Scientist: The target is a bacterial NIF system FeS cluster assembly NifU N-terminal domain-containing protein.

Its sequence is: MKVAEYVKQGLKNFVEAEEEGLKGSCTEGCHRVTVFVKKENGKVVDCKFNATKRCKKLLAITDYMCELVKKKGTEPTKEEILSLFPEEKERDKMENRADIALKALKEALS

The starting minibinder is: GNLKSIREISEEEMSKWFNEFVKQNKKFDDEDAYEYIADKLIKNGYKLDTEEDIEILHDMVDKELKKYRSQ

Modelled complex:
Amino acid sequence: MKVAEYVKQGLKNFVEAEEEGLKGSCTEGCHRVTVFVKKENGKVVDCKFNATKRCKKLLAITDYMCELVKKKGTEPTKEEILSLFPEEKERDKMENRADIALKALKEALS
Amino acid sequence: GNLKSIREISEEEMSKWFNEFVKQNKKFDDEDAYEYIADKLIKNGYKLDTEEDIEILHDMVDKELKKYRSQ
């Protein structure tokens, strides 16, 4: 899947305002993400995020990360996140955005 | 820190950095331009850590992109 296709389908976990729960954030250059997590019995049951709307790679990657976290109950790997986007050619940028999203998630879970 | 406000950058300096970027990159999207200018700002001691700072960055680069694409 392409990032543009993912974003065009609609983000499932994006929020405009701060959410309750465990919070983590990461900023690198012009890329900023904040993640809001709720846990029950040691497992993640909700994952929401805010990020700048101009960073489409970060939006798609973070939204899919939140889908995986909710499905697994725990932090996904970078490889699991990136496996949805094999058609994206800018692999270094895709890896960088996944690192940013995972740093924010790790801070929320720490 | 003693970081400079992003509001203090001149249009001349911004245009210089943007022209550098387009000389180095024959094919790019908007995000490539934002990243290049963000890196330049950070390396030259400008503050870039709030949503307002990032919005100002995006607005300045959008002006350069519009100018470039109108040629």
């Amino acid at each position: 899947m392409k990032v543009a296709e993912y974003v065009k389908q609609g983000l499932k976990n994006f929020v405009e305002a701060e959410e309750e729960g465990l919070k983590g954030s990461c900023t690198e250059g012009c890329h900023r993400v904040t993640v809001f997590v709720k846990k029950e019995n040691g497992k993640v049951v909700d994952c929401k995020f805010n990020a700048t709307k101009r960073c489409k790679k970060l939006l798609a990657i973070t939204d899919y990360m939140c889908e995986l976290v909710k499905k697994k109950g725990t932090e996904p790997t970078k490889e699991e996140i990136l496996s949805l986007f094999p058609e994206e050619k800018e692999r270094d940028k895709m890896e960088n955005r996944a690192d940013i999203a995972l740093k924010a998630l790790k801070e929320a879970l720490s | 820190g003693n970081l400079k406000s992003i509001r203090e950058i001149s249009e001349e300096e911004m245009s210089k950095w943007f022209n550098e970027f387009v000389k180095q990159n024959k094919k790019f999207d908007d995000e490539d331009a934002y990243e290049y200018i963000a890196d330049k700002l950070i390396k030259n001691g400008y503050k870039l850590d709030t949503e307002e700072d990032i919005e100002i960055l995006h607005d300045m680069v959008d002006k350069e992109l519009k100018k470039y694409r109108s040629q």

All structures and binding effects here are computed by a model, and none is measured.

The first variant changes the binder's Ile42 to Arg, Glu51 to Asp and Leu57 to Val. What happens?

Colleague: Predicted affinity stays about the same. Helix 2 gains a positive charge at position 42, while two side chains in helix 3 get shorter. Neither this variant nor the starting binder can be placed on the target with confidence, so there are no contacts to compare. The starting sequence remains the working design.

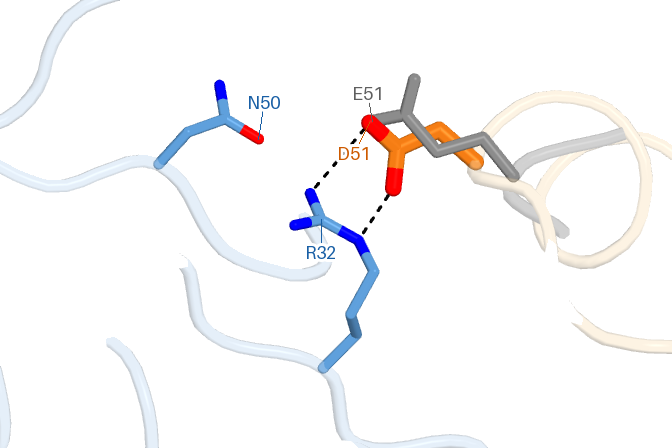
Binder Glu51 to Asp is shown with the old side chain in gray, the new one in orange, and target Arg32 and Asn50 in blue. These views use one predicted model apiece and draw its polar contacts as dashes; some don't hold up in repeat predictions, and the text doesn't count them.

Scientist: What about Arg7 to Tyr, Asp30 to Asn and Gly45 to Gln?

Colleague: That set is predicted to be neutral and is left behind. It removes charges from loop position 7 and from helix 2, and gives a flexible loop glycine a side chain, but how the binder meets the target is still unresolved.

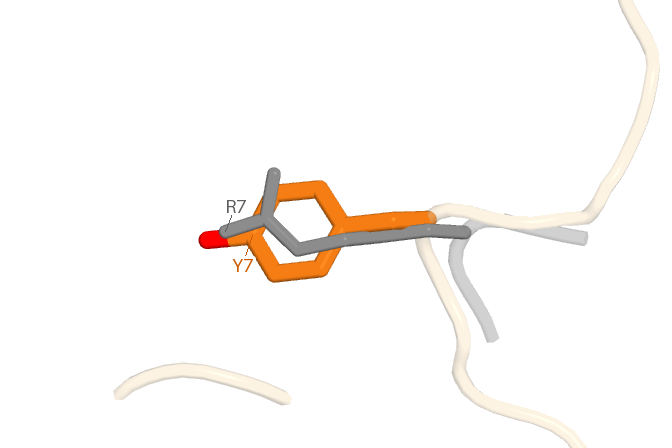
Binder Arg7 to Tyr is shown, with no target residue near enough to draw.

Scientist: And Glu55 to Asp by itself?

Colleague: Predicted affinity is essentially unchanged. This helix 3 replacement keeps the negative charge and shortens its reach by one methylene group. No reliable binding arrangement appears, and Glu55 stays.

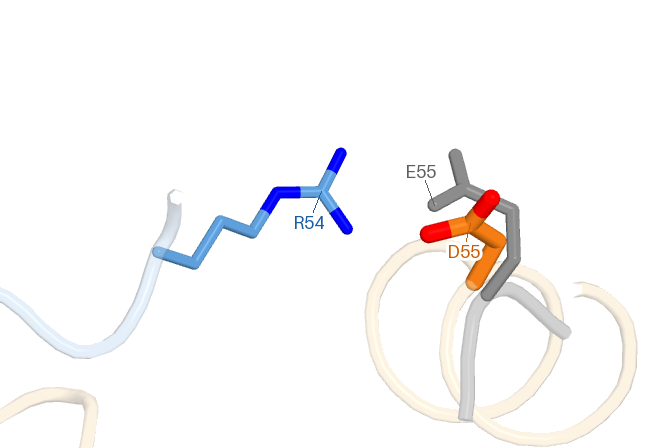
Binder Glu55 to Asp appears with target Arg54.

Scientist: How does Asp59 to Asn fare?

Colleague: It too is predicted to be neutral. An amide replaces an acid of similar size in helix 3, but with the binder's position uncertain, that says little about whether a charge is useful there. The working design keeps Asp59.

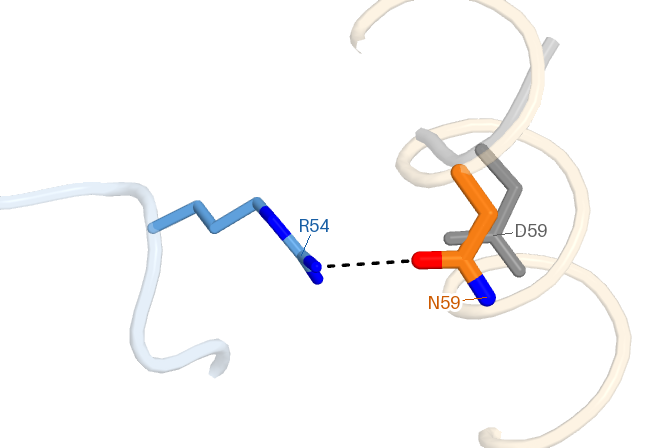
Binder Asp59 to Asn appears with target Arg54.

Scientist: What does Glu35 to Leu do?

Colleague: Predicted affinity falls, so the replacement is dropped. Leucine suits a helix well, which suggests that the cost lies in losing the acidic group from helix 2. There are no dependable contacts to confirm that.

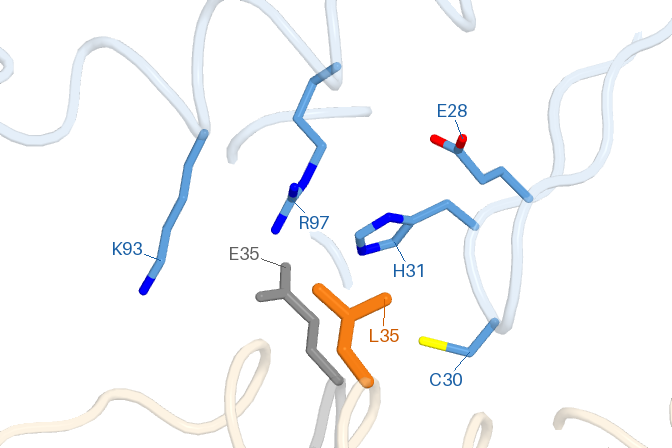
Binder Glu35 to Leu is drawn with target residues including His31, Lys93 and Arg97.

Scientist: Suppose we combine Glu31 to Pro, Asp32 to Leu and Ile42 to Leu.

Colleague: The combination is predicted to be deleterious and is discarded. Helix 2 loses two acids and gains a proline, which restricts the backbone. Either could matter, but the replacements come together and the modelled complex is too uncertain to explain the loss.

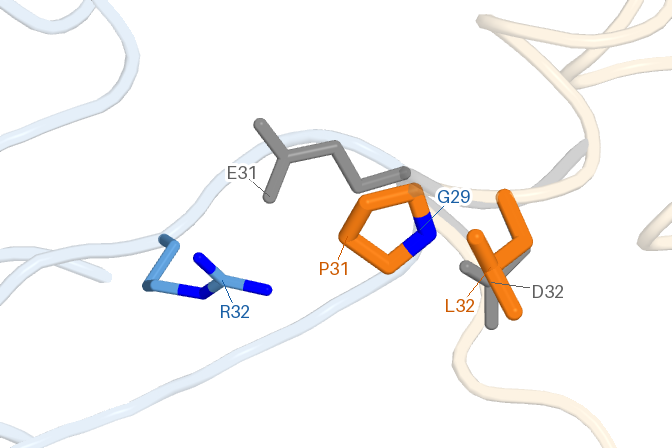
Binder Glu31 to Pro and Asp32 to Leu are shown with target Gly29 and Arg32, the old binder laid onto the new pose.

Scientist: What about Glu35 to Tyr?

Colleague: Predicted affinity falls, and Glu35 stays. The binder still has no settled placement. Since an aromatic ring with a hydroxyl does poorly here, as leucine does, the missing negative charge is a plausible common cause.

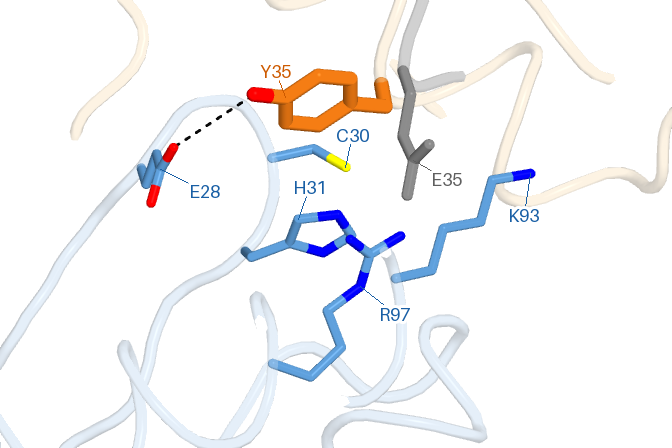
Binder Glu35 to Tyr is drawn with target residues including His31, Lys93 and Arg97.

Scientist: And Lys66 to Ala?

Colleague: The prediction is neutral. Trimming this long, positive side chain late in helix 3 leaves the binding mode undefined, and the working design stays as it is.

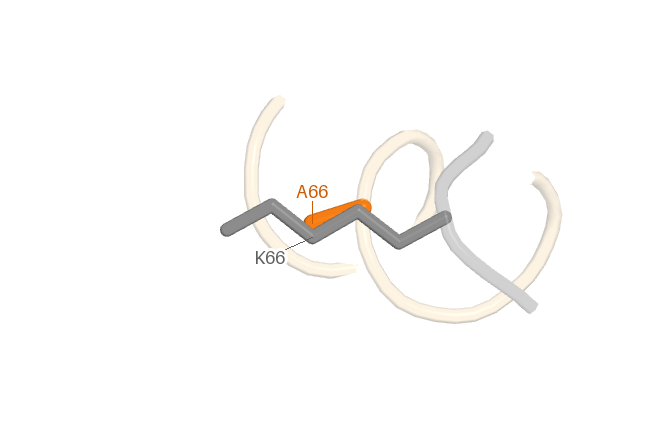
Binder Lys66 to Ala is shown, with no target residue within drawing range.

Scientist: Next is Glu35 to Trp with Ile54 to Trp and Asp59 to Glu.

Colleague: This variant is predicted to be deleterious and is set aside. It puts bulky rings on helices 2 and 3 without producing a trustworthy complex. The result fits the earlier losses at binder position 35, though the other replacements may contribute.

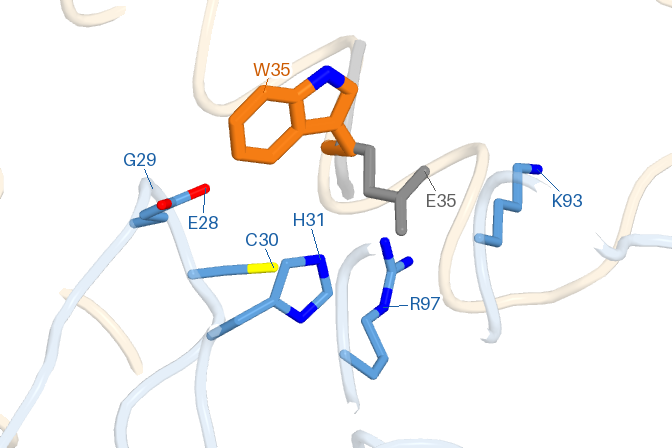
Binder Glu35 to Trp is drawn with target residues including Cys30, His31, Lys93 and Arg97.

Scientist: What happens with Glu51 to Phe?

Colleague: Predicted affinity rises sharply, and this becomes the working design. With glutamate here, the binder has no clear seat on the target. With phenylalanine it does, and the ring projects from helix 3 to lie against target Arg32, Thr34, Asn50 and Ala51, all in strands.

Although mostly polar, those residues offer nonpolar surface, such as the arginine stem and the methyl groups of threonine and alanine. A ring can probably cover that surface without the cost of stripping water from a carboxylate. That would also fit the lack of gain in the variant carrying Asp51.

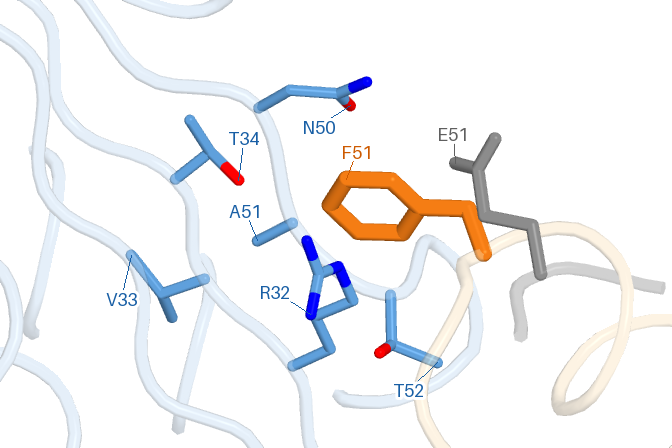
Binder Glu51 to Phe is shown with target Arg32, Val33, Thr34, Asn50, Ala51 and Thr52.

Scientist: From there, what do Ile42 to Glu, Phe51 to Asp and Ile54 to Tyr do?

Colleague: Predicted affinity falls steeply, and the variant is rejected. In the working design, Ile42 just grazes target Gly29, Phe51 covers its strand patch, and Ile54 rests against target Cys30 and Thr52. The variant no longer docks convincingly. Returning an acid to position 51 is a likely cause, but its effect isn't separated from the others.

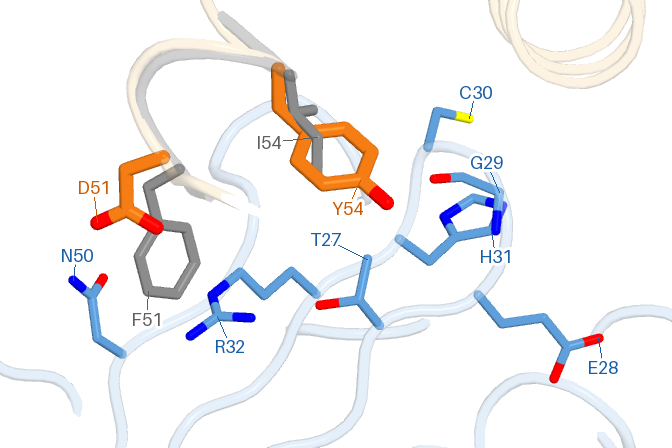
Binder Phe51 to Asp and Ile54 to Tyr are shown with target residues including Cys30, Arg32 and Asn50, the variant laid onto the earlier design's pose.

Scientist: How about Glu35 to Gln, His58 to Asp and Asp59 to Glu?

Colleague: They are predicted to be strongly deleterious together, so none is kept. Beforehand, binder Glu35 hydrogen-bonds to target His31 and forms salt bridges with target Lys93 and Arg97. Binder His58 leans on target Arg54, which also pairs with binder Asp59. Afterwards, the placement is uncertain. Glutamine can hydrogen-bond but cannot form salt bridges, which may explain part of the loss, alongside the changes around target Arg54.

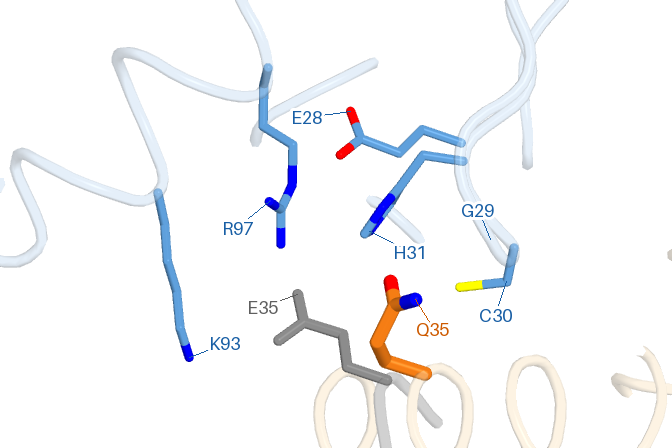
Binder Glu35 to Gln is drawn with target residues including His31, Lys93 and Arg97.

Scientist: And Glu31 to Asp, Glu35 to Trp and Asp49 to Leu?

Colleague: Predicted affinity falls a long way, leaving the working design unchanged. Its Glu31 forms salt bridges with target Lys57 and Arg97, and its loop residue Asp49 makes a backbone hydrogen bond to target Arg32. The variant has no reliable binding mode. Shortening one acid and removing another plausibly disrupts the pairing of helix 2 with the target's basic residues, though the loop replacement may also count.

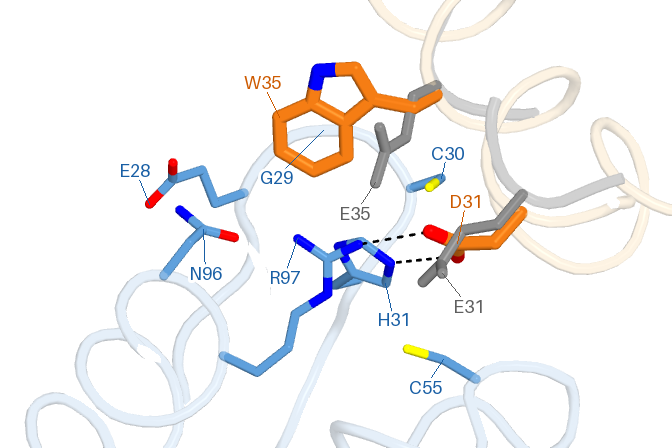
Binder Glu35 to Trp and Glu31 to Asp appear with target residues including His31, Cys55 and Arg97.

Scientist: What comes of Asn2 to Pro, Asp49 to Met and His58 to Phe?

Colleague: This set is predicted to be beneficial, and all three enter the working design. Binder position 2 has no persistent contact either way. Met49 keeps the backbone hydrogen bond to target Arg32 and adds one to target Thr27. Phe58 lies against target Thr52 as well as the Arg54 that histidine touched.

Elsewhere, binder Phe51 now reaches target Thr52, and binder Glu55 forms a salt bridge with target Arg54. Broader nonpolar packing and a better seated loop could both help, but no single replacement can take the credit.

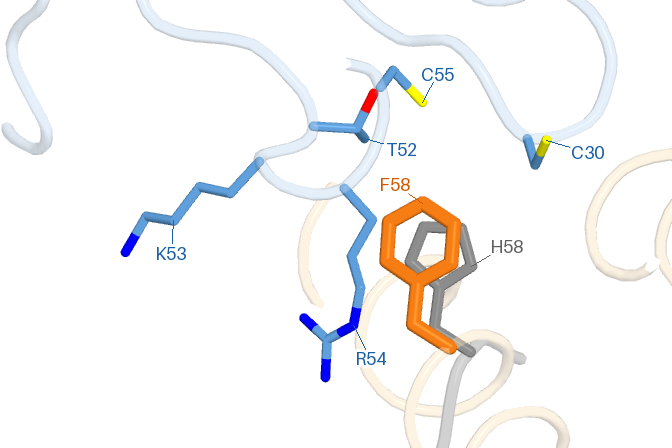
Binder His58 to Phe is shown with target residues including Cys30, Thr52 and Arg54.

Scientist: What about Arg7 to Asp, Asp53 to Glu and Lys66 to Ala?

Colleague: Predicted affinity rises, and the three are carried forward. None of these positions touches the target consistently, before or after. Binder Met49 gains packing against target Thr27, but the contacts otherwise don't explain the result. The binder becomes more negative, which might suit a site rich in lysine and arginine, although Lys66 to Ala alone is predicted to be neutral in the starting design.

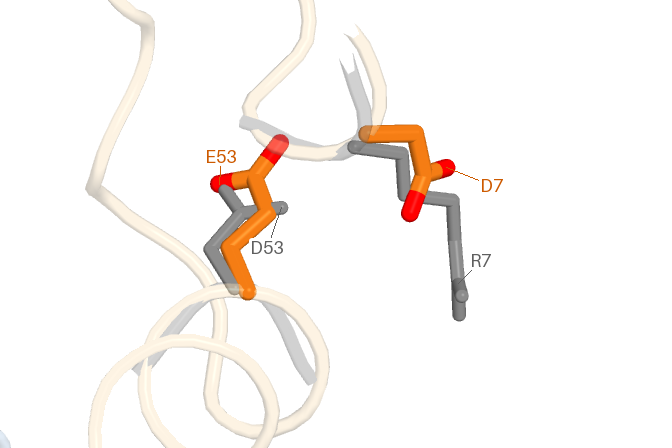
Binder Arg7 to Asp and Asp53 to Glu are shown, with no target residue close enough to include.

Scientist: How do Ala38 to Val, Met49 to His and Glu55 to Tyr fare?

Colleague: There is a large fall in predicted affinity, and they are not adopted. In helix 2, Val38 touches target Gly29 in addition to the Cys30 that alanine meets. His49 retains the backbone bond to target Arg32 but loses hold of target Thr27. Tyr55 gives up the salt bridge with target Arg54, instead resting on target Lys53 and hydrogen-bonding to its backbone.

Binder Glu31 gains contact with target Cys55, and binder Leu48 gains a backbone bond to target Arg32. However, binder Phe51 loses target Thr34, and binder Ile54 loses target Cys30 and Thr52. The new side chains may shift the binder enough to spoil its central packing.

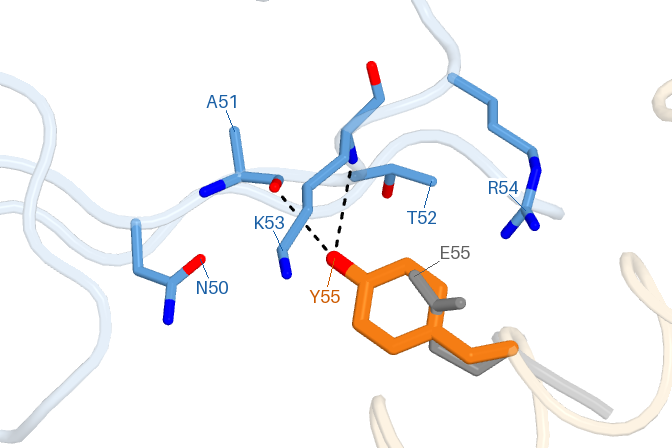
Binder Glu55 to Tyr is drawn with target residues including Thr52, Lys53 and Arg54.

Scientist: And Glu31 to Asp on its own?

Colleague: It is predicted to be strongly deleterious, so Glu31 stays. In the working design, this glutamate lies against target His31 and forms a salt bridge with target Arg97. Aspartate only brushes target Arg54, Lys93 and Arg97, and binder Met49 also loses its packing on target Thr27. The charge is the same, so reach seems to be what matters.

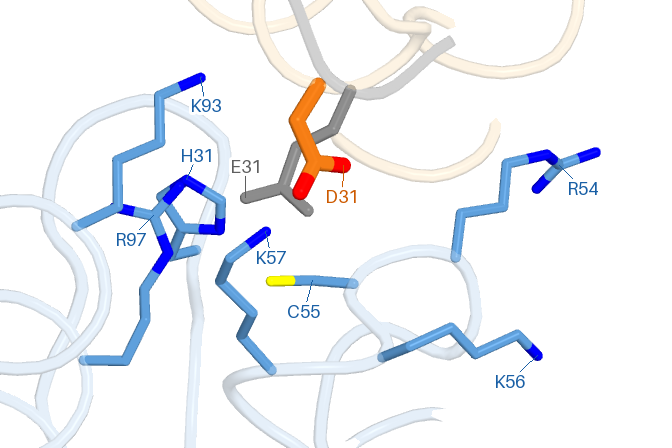
Binder Glu31 to Asp is shown with target residues including His31, Arg54, Lys93 and Arg97.

Scientist: Which design comes out best overall?

Colleague: The one carrying Asn2 to Pro, Arg7 to Asp, Asp49 to Met, Glu51 to Phe, Asp53 to Glu, His58 to Phe and Lys66 to Ala. Its predicted affinity is far above that of the start, and its interface is modelled with confidence.

Its sequence is: GPLKSIDEISEEEMSKWFNEFVKQNKKFDDEDAYEYIADKLIKNGYKLMTFEEIEILFDMVDKELAKYRSQ

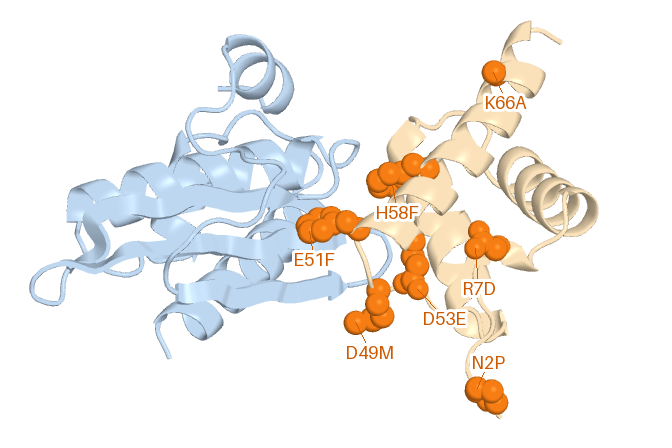
The whole final complex has the target in pale blue and the binder in pale orange, with side chains that differ from the start as orange spheres.

Scientist: So what does this target want from a binder?

Colleague: The predictions favor a nonpolar center flanked by acids. The best supported piece is phenylalanine at binder position 51, against target Arg32, Thr34, Asn50, Ala51 and Thr52. Binder Ile54 and Phe58 extend the packing over target Cys30 and Thr52, and the small Ala38 also meets that cysteine. Binder Met49 adds backbone hydrogen bonds to target Thr27 and Arg32. Those supporting positions change only in combinations, so their preferences are less certain.

On helix 2, the predictions favor glutamate at positions 31 and 35. Both meet target His31 and Arg97, while binder Glu35 and Asp32 pair with target Lys93. On helix 3, binder Glu55, Asp59 and Asp62 pair with target Arg54, which also lies against binder Tyr34 and Phe58. More acid may not help everywhere, since binder Asp29 and Asp32 already sit near target Glu90.

The predictions argue against an acid at binder position 51, a shorter acid at 31 and an uncharged residue at 35. They also disfavor combinations that add new contacts while pulling the binder's Phe51 and Ile54 away from their partners.